Engineer: The target is an ArnR1-like winged helix-turn-helix domain-containing protein from Stygiolobus: MLEFNKRKRDKYDIIADILSACKEDGINKTRLMYSAGITYEVAKKYLPELETKGYIARKDNVYYLTQKGKEALEVLQQIKAKKNELKNLVDKFKKIEVKSKQ

The starting design is an 85-residue minibinder: SIKELIEIAKEILAIIEDLKESMKRIEAEFSGIGKPKKNDNDDDNDDDDDDYDDDFDDDGFEELMAELDEIEKIMKEVLKRLKAQ

Computed backbone of the complex, before any changes:
């Protein structure tokens, strides 16, 4: 059966939301969590690793998006757009296929 | 029309190829991020209200790739069938 369904946010959606929240001129941890829609526990898992890998930088509990983070965010946003386009094409295919059988 | 279905199937296959490549690249870049550390505590009842990960799915990459493979298989079969007419 031909389907392409939306899911809960996956790891890459979470990362994209975190990086997107850091596009502003500096954002503190509390506002970052609110903007990215993540809990404290999720932030504890993701923020240190993103910082260590160089996607975000932290100074005095204020987070900034690095150039590496900006480039990664662009790729993640393209992936999200391609997923949406795929869903639209699958839906269109099913609609035309049904009409062709009538 | 059949021609429309063929064109859409081709577009779907092209996006799937693109998406698979992009996903594999980004998966390699973000490997290990967000993985919970396993702690073999058997006091599960006290920490259940700290349930942390209803927001996301750690197996999302594998599930997405499997879903893309299924759609790809269907579209290739559709193209073979429609072009044989």
């Amino acid at each position: 059966m031909l389907e392409f369904n939306k899911r809960k946010r996956d790891k890459y959606d979470i990362i994209a939301d975190i990086l997107s929240a850091c596009k502003e001129d500096g954002i503190n941890k509390t506002r970052l969590m609110y903007s990215a829609g993540i809990t404290y526990e999720v932030a504890k898992k993701y923020l240190p690793e993103l910082e260590t890998k160089g996607y975000i930088a932290r100074k005095d509990n204020v987070y900034y998006l690095t150039q590496k983070g900006k480039e990664a965010l662009e790729v993640l946003q393209q992936i999200k757009a391609k997923k949406n386009e795929l869903k639209n094409l699958v839906d269109k295919f099913k609609k035309i296929e049904v009409k062709s059988k009538q | 029309s059949i021609k429309e279905l063929i064109e859409i199937a081709k577009e779907i296959l092209a996006i799937i190829e693109d998406l698979k490549e992009s996903m594999k690249r980004i998966e390699a870049e973000f490997s290990g991020i967000g993985k919970p550390k396993k702690n073999d505590n058997d006091d599960d009842n006290d920490d259940d209200d700290d349930d942390y990960d209803d927001d996301f799915d750690d197996d999302g990459f594998e599930e997405l790739m499997a879903e893309l493979d299924e759609i790809e298989k269907i579209m290739k079969e559709v193209l073979k069938r429609l072009k044989a007419q």

How does it sit?

Analyst: Its two helices are joined by a long, acidic loop. The first lies along the target's helical stretch from Val75 to Glu97, with binder Phe30 against target Tyr12, Ile15, Tyr55 and Leu76. The second meets target Leu2, Phe4 and Phe93. All structures and effects here come from a prediction model, with no binding measured.

Engineer: Round 1 makes F56M and L64V in the binder. Loop residue Phe56 rests on target Ile14 and Val42, and Leu64, in the second helix, on target Phe4 and Lys83. What happens?

Analyst: Predicted binding is essentially unchanged, so the starting design remains the current lead. Met56 only grazes target Val42 and Tyr46, and Val64 meets Lys6. Neither original side chain seems essential.

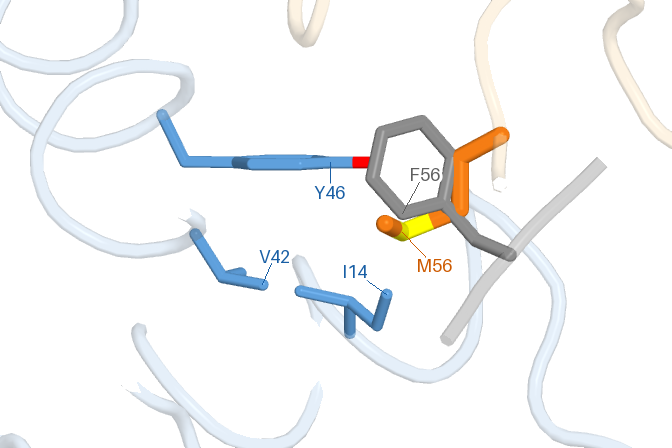
F56M near target Ile14, Val42 and Tyr46, with the old binder overlaid on the new pose (old side chain gray, new orange, target blue). Only one of the repeated predictions is pictured each time, with dashes for its possible hydrogen bonds; some don't hold up in repeat predictions, and the text doesn't count them.

Engineer: Round 2 combines I8T, F56I, G60R and F61H. Besides Phe56's contacts, Ile8 touches target Leu89, Lys92 and Phe93, Gly60 skims Asp10, and Phe61 meets Tyr12.

Analyst: This set is expected to enhance affinity and becomes the current lead. Arg60 forms a salt bridge with target Asp13 and a hydrogen bond to the Lys8 backbone. Thr8 keeps Leu89 and Phe93, His61 keeps Tyr12, and Ile56 has no lasting partner. The charge pairing plausibly helps, but no substitution is isolated.

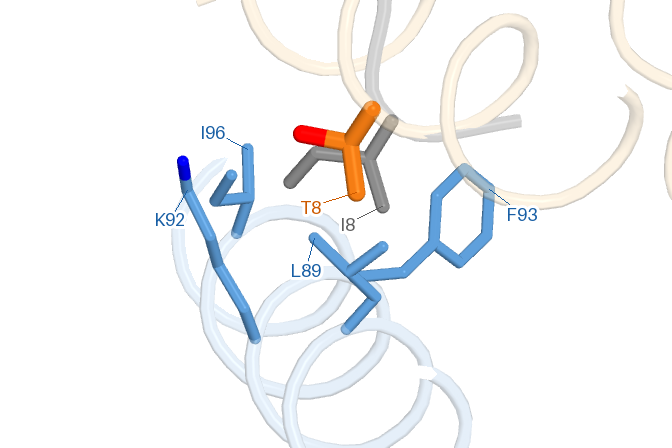
I8T beside target Leu89, Lys92, Phe93 and Ile96.

Engineer: Round 3 tries L19V and F30Y in the first helix. Leu19 spans target Ile79, Lys82, Lys83 and Leu86, while Phe30 fills its site by Tyr12.

Analyst: Predicted binding is reduced. Val19 retains only target Lys82, and Tyr30 trades its partners for Ala72. Valine may be too short, and the added hydroxyl may fit poorly in a largely nonpolar site.

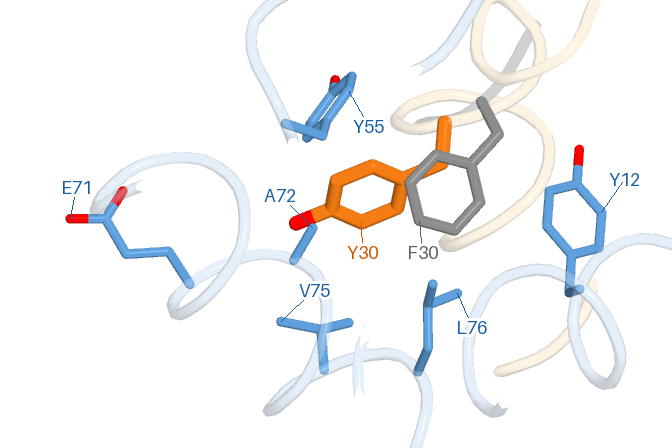
F30Y near target Tyr12, Tyr55, Ala72 and Leu76, with the old binder overlaid.

Engineer: Round 4 has I16F, E27Q, D55F and L68A. Ile16 leans on target Leu86, which Leu68 just reaches. Glu27 brushes target Tyr12, and Asp55 brushes Arg9, Ile14 and Val42.

Analyst: These are expected to reduce affinity sharply. Phe16 loosens from target Leu86, Ala68 loses it, and Gln27 and Phe55 make only glancing contact. Such modest changes do not explain so large a drop.

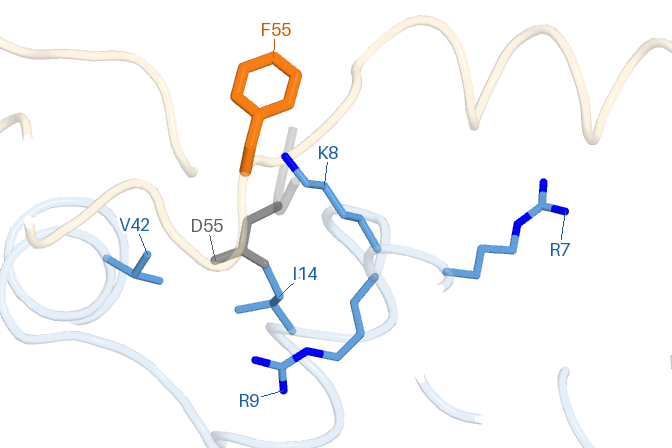
D55F near target Arg9, Ile14 and Val42.

Engineer: Round 5 brings L5M, F30L, D54P and R60A. Leu5 covers target Phe93, Ile96 and Glu97, and Asp54 skims Lys8. Phe30 and Arg60 sit as before.

Analyst: Predicted binding holds level, and the current lead stays. Met5 keeps target Phe93 and Ile96, Leu30 keeps Tyr12, Ile15 and Tyr55, and Pro54 still skims Lys8. Ala60 gives up the salt bridge, so the arginine appears dispensable in this combination.

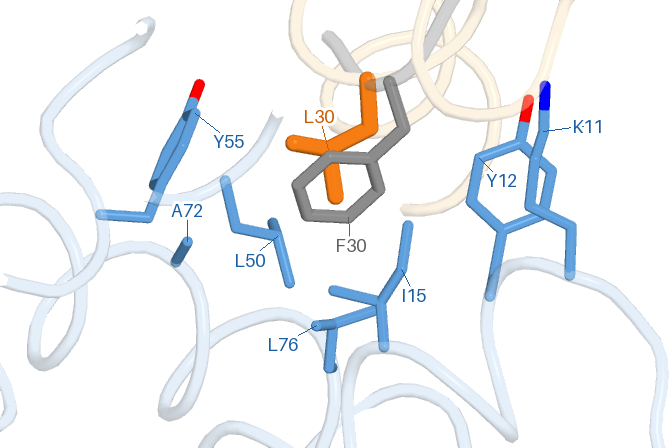
F30L among target Tyr12, Ile15, Tyr55 and Leu76.

Engineer: Round 6 is A9G, K37V, R60F and L68F. Ala9 grazes target Phe93, Lys37 has no partner, Arg60 pairs with Asp13, and Leu68 is just within reach of Leu86.

Analyst: Here predicted binding is reduced. Phe68 settles against target Leu86, and Phe60 meets Asp10 and Tyr12, while binder His61 loses Tyr12. Since alanine was tolerated at 60, crowding is a likelier cause than lost charge alone. Gly9 could also weaken its helix.

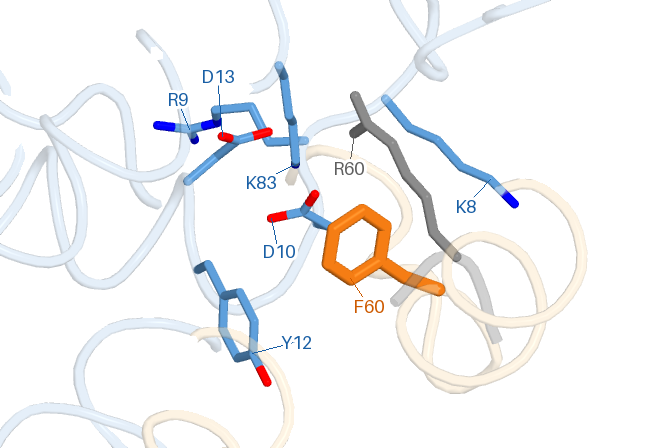
R60F near target Asp10, Tyr12 and Asp13.

Engineer: Round 7 pairs E27K with L64E. Glu27 lightly touches target Tyr12, and Leu64 lies against Lys83.

Analyst: Predicted binding is improved, making this the current lead. Glu64 forms a salt bridge with target Lys83 and touches Phe4, despite the like-charged Asp10 nearby. Binder Arg60 now pairs with that aspartate too, suggesting a network of alternating charges. Lys27 still only brushes Tyr12, though its contribution cannot be separated.

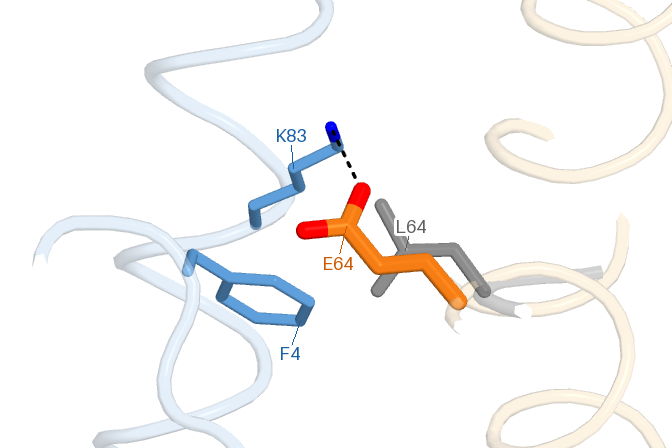
L64E beside target Phe4 and Lys83.

Engineer: Round 8 makes T8I, L19M, E29S and D49E. Thr8 touches target Phe93, Leu19 spans Ile79 to Leu86, Glu29 hydrogen-bonds to Tyr55, and Asp49 is free.

Analyst: There is no clear change in predicted binding, so none is kept. Ile8 regains target Leu89 and Lys92, Met19 holds Lys82, Lys83 and Leu86, and Ser29 bonds to Tyr55 through the backbone. Methionine seems long enough to replace leucine, and restoring Ile8 brings no evident gain.

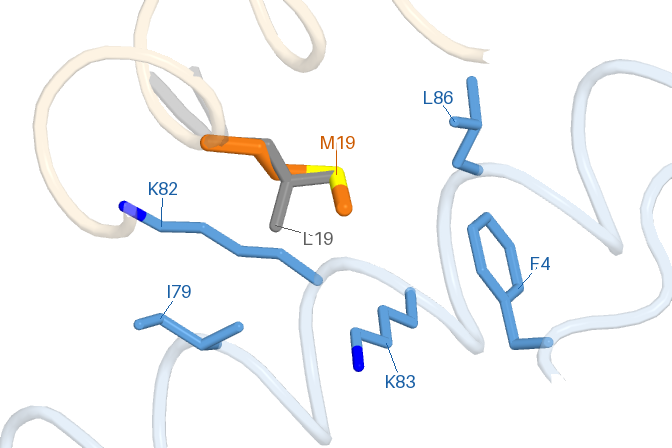
L19M beside target Ile79, Lys82, Lys83 and Leu86.

Engineer: What about round 9, with A9R, L19Q, K27F and F30L? Ala9 and Lys27 graze target Phe93 and Tyr12 respectively, and Leu19 and Phe30 have their usual partners.

Analyst: The combination is expected to reduce affinity. Phe27 gains firmer contact with target Tyr12, but Leu30 loses Leu76 and Gln19 holds only Ile79, bonding to its backbone. F30L was tolerated earlier, so the polar residue at 19 is a stronger suspect.

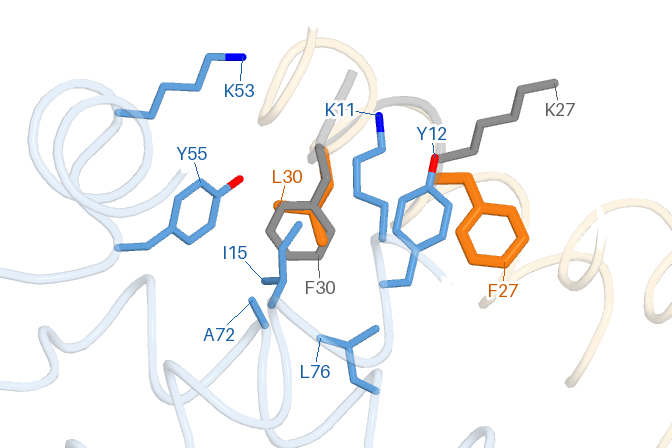
F30L and K27F near target Tyr12, Ile15 and Tyr55.

Engineer: Round 10 introduces I12R, R25K, M75K and V78I. Ile12 nestles among target Leu86, Leu89, Val90 and Phe93. Arg25 skims Val75, and Met75 and Val78 both touch Phe93.

Analyst: Predicted binding is greatly reduced, and the binder changes position. Arg12 pairs with target Glu85 but leaves Val90 and Phe93. Both new lysines lack partners, and Ile78 moves to Val90. Charges probably suit this hydrophobic patch poorly, even with a new salt bridge.

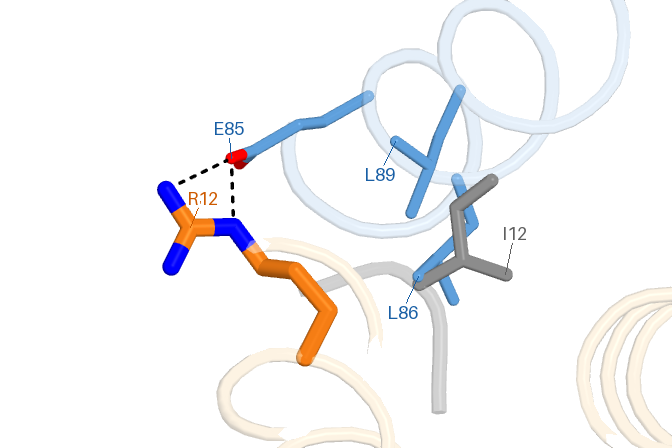
I12R near target Glu85, Leu86 and Leu89, with the old binder overlaid.

Engineer: Round 11 takes L5M, S22D, N45E and D54P. Leu5 covers target Phe93, Ile96 and Glu97, Ser22 meets Ile79, and the loop residues touch nothing consistently.

Analyst: Predicted binding is about the same, leaving the current lead in place. Met5 preserves leucine's contacts, Asp22 pairs with target Lys82, and Pro54's backbone bonds to Lys8. Polar contacts open to water may gain little.

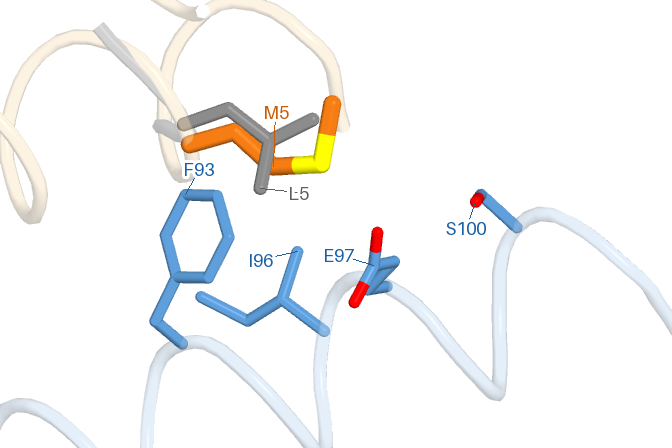
L5M beside target Phe93, Ile96 and Glu97.

Engineer: Round 12 tries F30W, G34I, E63L and E67K. Phe30 is in its site, Gly34 skims target Lys45 and Tyr46, and Glu63 is free. Glu67 touches target Met1 and Leu2, bonding to the latter's backbone.

Analyst: A reduction in affinity is expected. Trp30 adds target Ala72 and a hydrogen bond to Tyr55, and Ile34 meets Tyr46 and Glu49. However, Lys67 lets go, and binder Ser31 loses its bond to target Lys53. Those losses may outweigh the added packing.

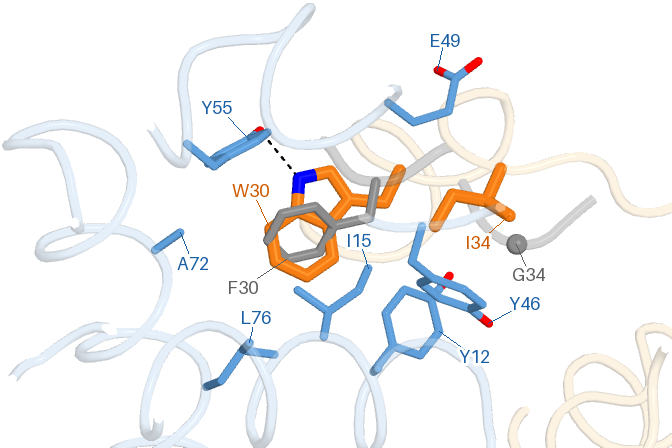
F30W and G34I near target Tyr12, Tyr46, Glu49 and Tyr55.

Engineer: Round 13 is I15V with D53H. Binder Ile15 touches target Glu85 and Leu89, and Asp53 grazes Val42.

Analyst: The pair leaves predicted binding unchanged and is not kept. Val15 meets target Glu85 and Leu86, while His53 has no partner. A smaller hydrophobic residue apparently suffices at 15.

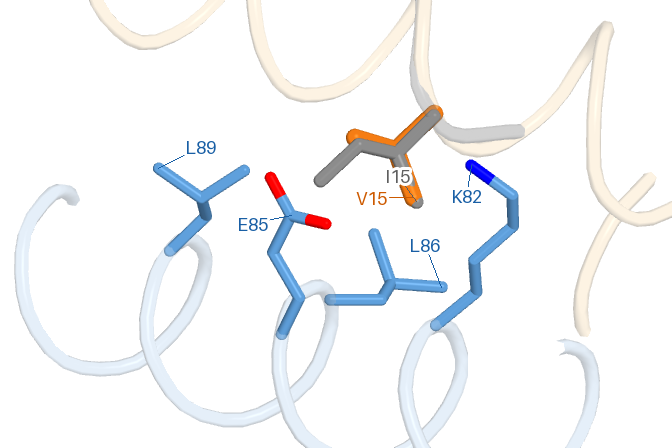
I15V near target Glu85, Leu86 and Leu89.

Engineer: Round 14 combines L5M, A9T, F30L and M75R. Leu5 and Met75 lie against target Phe93, Ala9 skims it, and Phe30 sits by Tyr12.

Analyst: Predicted binding is reduced, with the binder displaced. Leu30 keeps phenylalanine's partners and Met5 keeps target Phe93, but Arg75 loses it. L5M and F30L were tolerated together, so the charge at 75 is the likelier cause, echoing round 10, though Thr9 is not excluded.

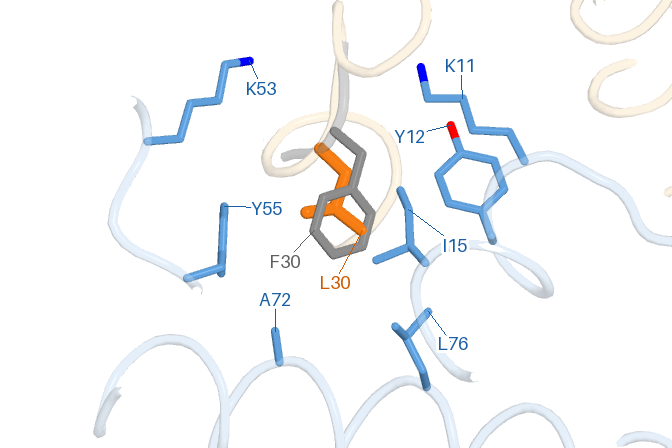
F30L among target Tyr12, Ile15, Tyr55 and Leu76.

Engineer: Round 15 makes I56G and R60M. Ile56 now rests on target Asp10, Ile14 and Tyr46, and Arg60 pairs with Asp10 and Asp13.

Analyst: This is expected to reduce affinity. Gly56 makes only faint contacts, and Met60 touches target Arg7 and Asp10 without salt bridges. Lost loop packing may be responsible, or the arginine may matter more with binder Glu64 present.

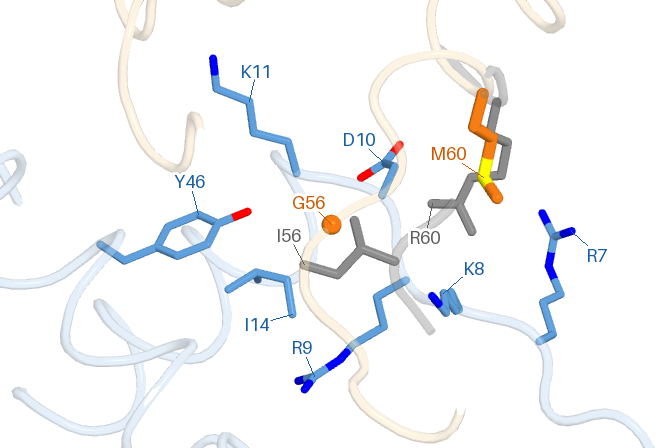
R60M and I56G near target Arg7, Asp10, Ile14 and Tyr46.

Engineer: Round 16 has L5M, E11Q, D53H and V78I. Leu5 and Val78 touch target Phe93, Glu11 meets Leu89, and Asp53 skims Val42.

Analyst: Predicted binding is effectively unchanged. Met5, Gln11 and Ile78 keep their partners, and His53 reaches target Glu41. Conservative swaps seem tolerated, which suggests V78I alone did not cause round 10's drop.

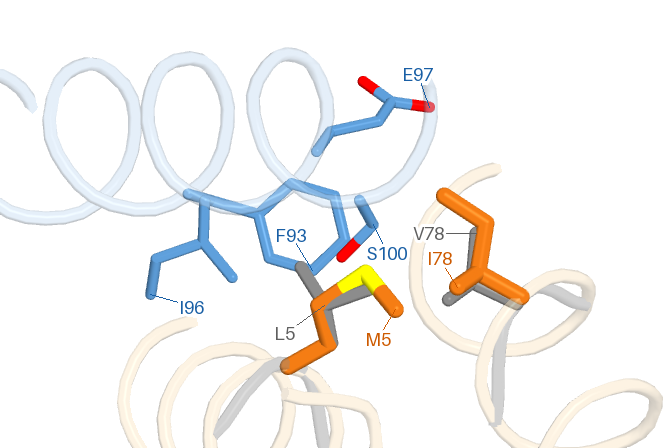
L5M and V78I near target Phe93, Ile96 and Glu97.

Engineer: Which design comes out best?

Analyst: The one from round 7, carrying I8T, E27K, F56I, G60R, F61H and L64E. Its interface is predicted with confidence, and it is expected to bind better than the start.

Its sequence is: SIKELIETAKEILAIIEDLKESMKRIKAEFSGIGKPKKNDNDDDNDDDDDDYDDDIDDDRHEEEMAELDEIEKIMKEVLKRLKAQ

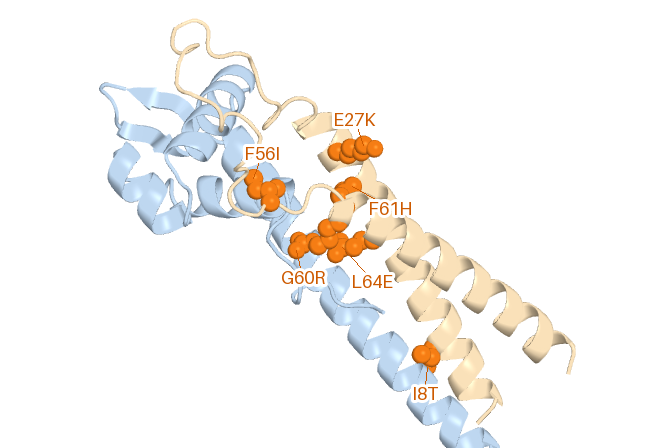
The final complex, target pale blue and binder pale orange, with side chains that differ from the start as orange spheres.

Engineer: What does this target want from a binder?

Analyst: The predictions favor hydrophobic residues at binder positions 5, 12, 75 and 78 around target Phe93, and leucine or methionine at 19 against Lys82, Lys83 and Leu86. Phenylalanine suits position 30, by target Tyr12 and Tyr55; leucine is sometimes tolerated, while designs with larger rings fare worse.

Near target Asp10, Asp13 and Lys83, they favor complementary charges from binder Arg60 and Glu64, alongside Ile56 and Glu67. They argue against positive charges at 12 or 75, a short or polar residue at 19, and bulky nonpolar residues at 60. Because the substitutions come in groups, each preference remains an inference.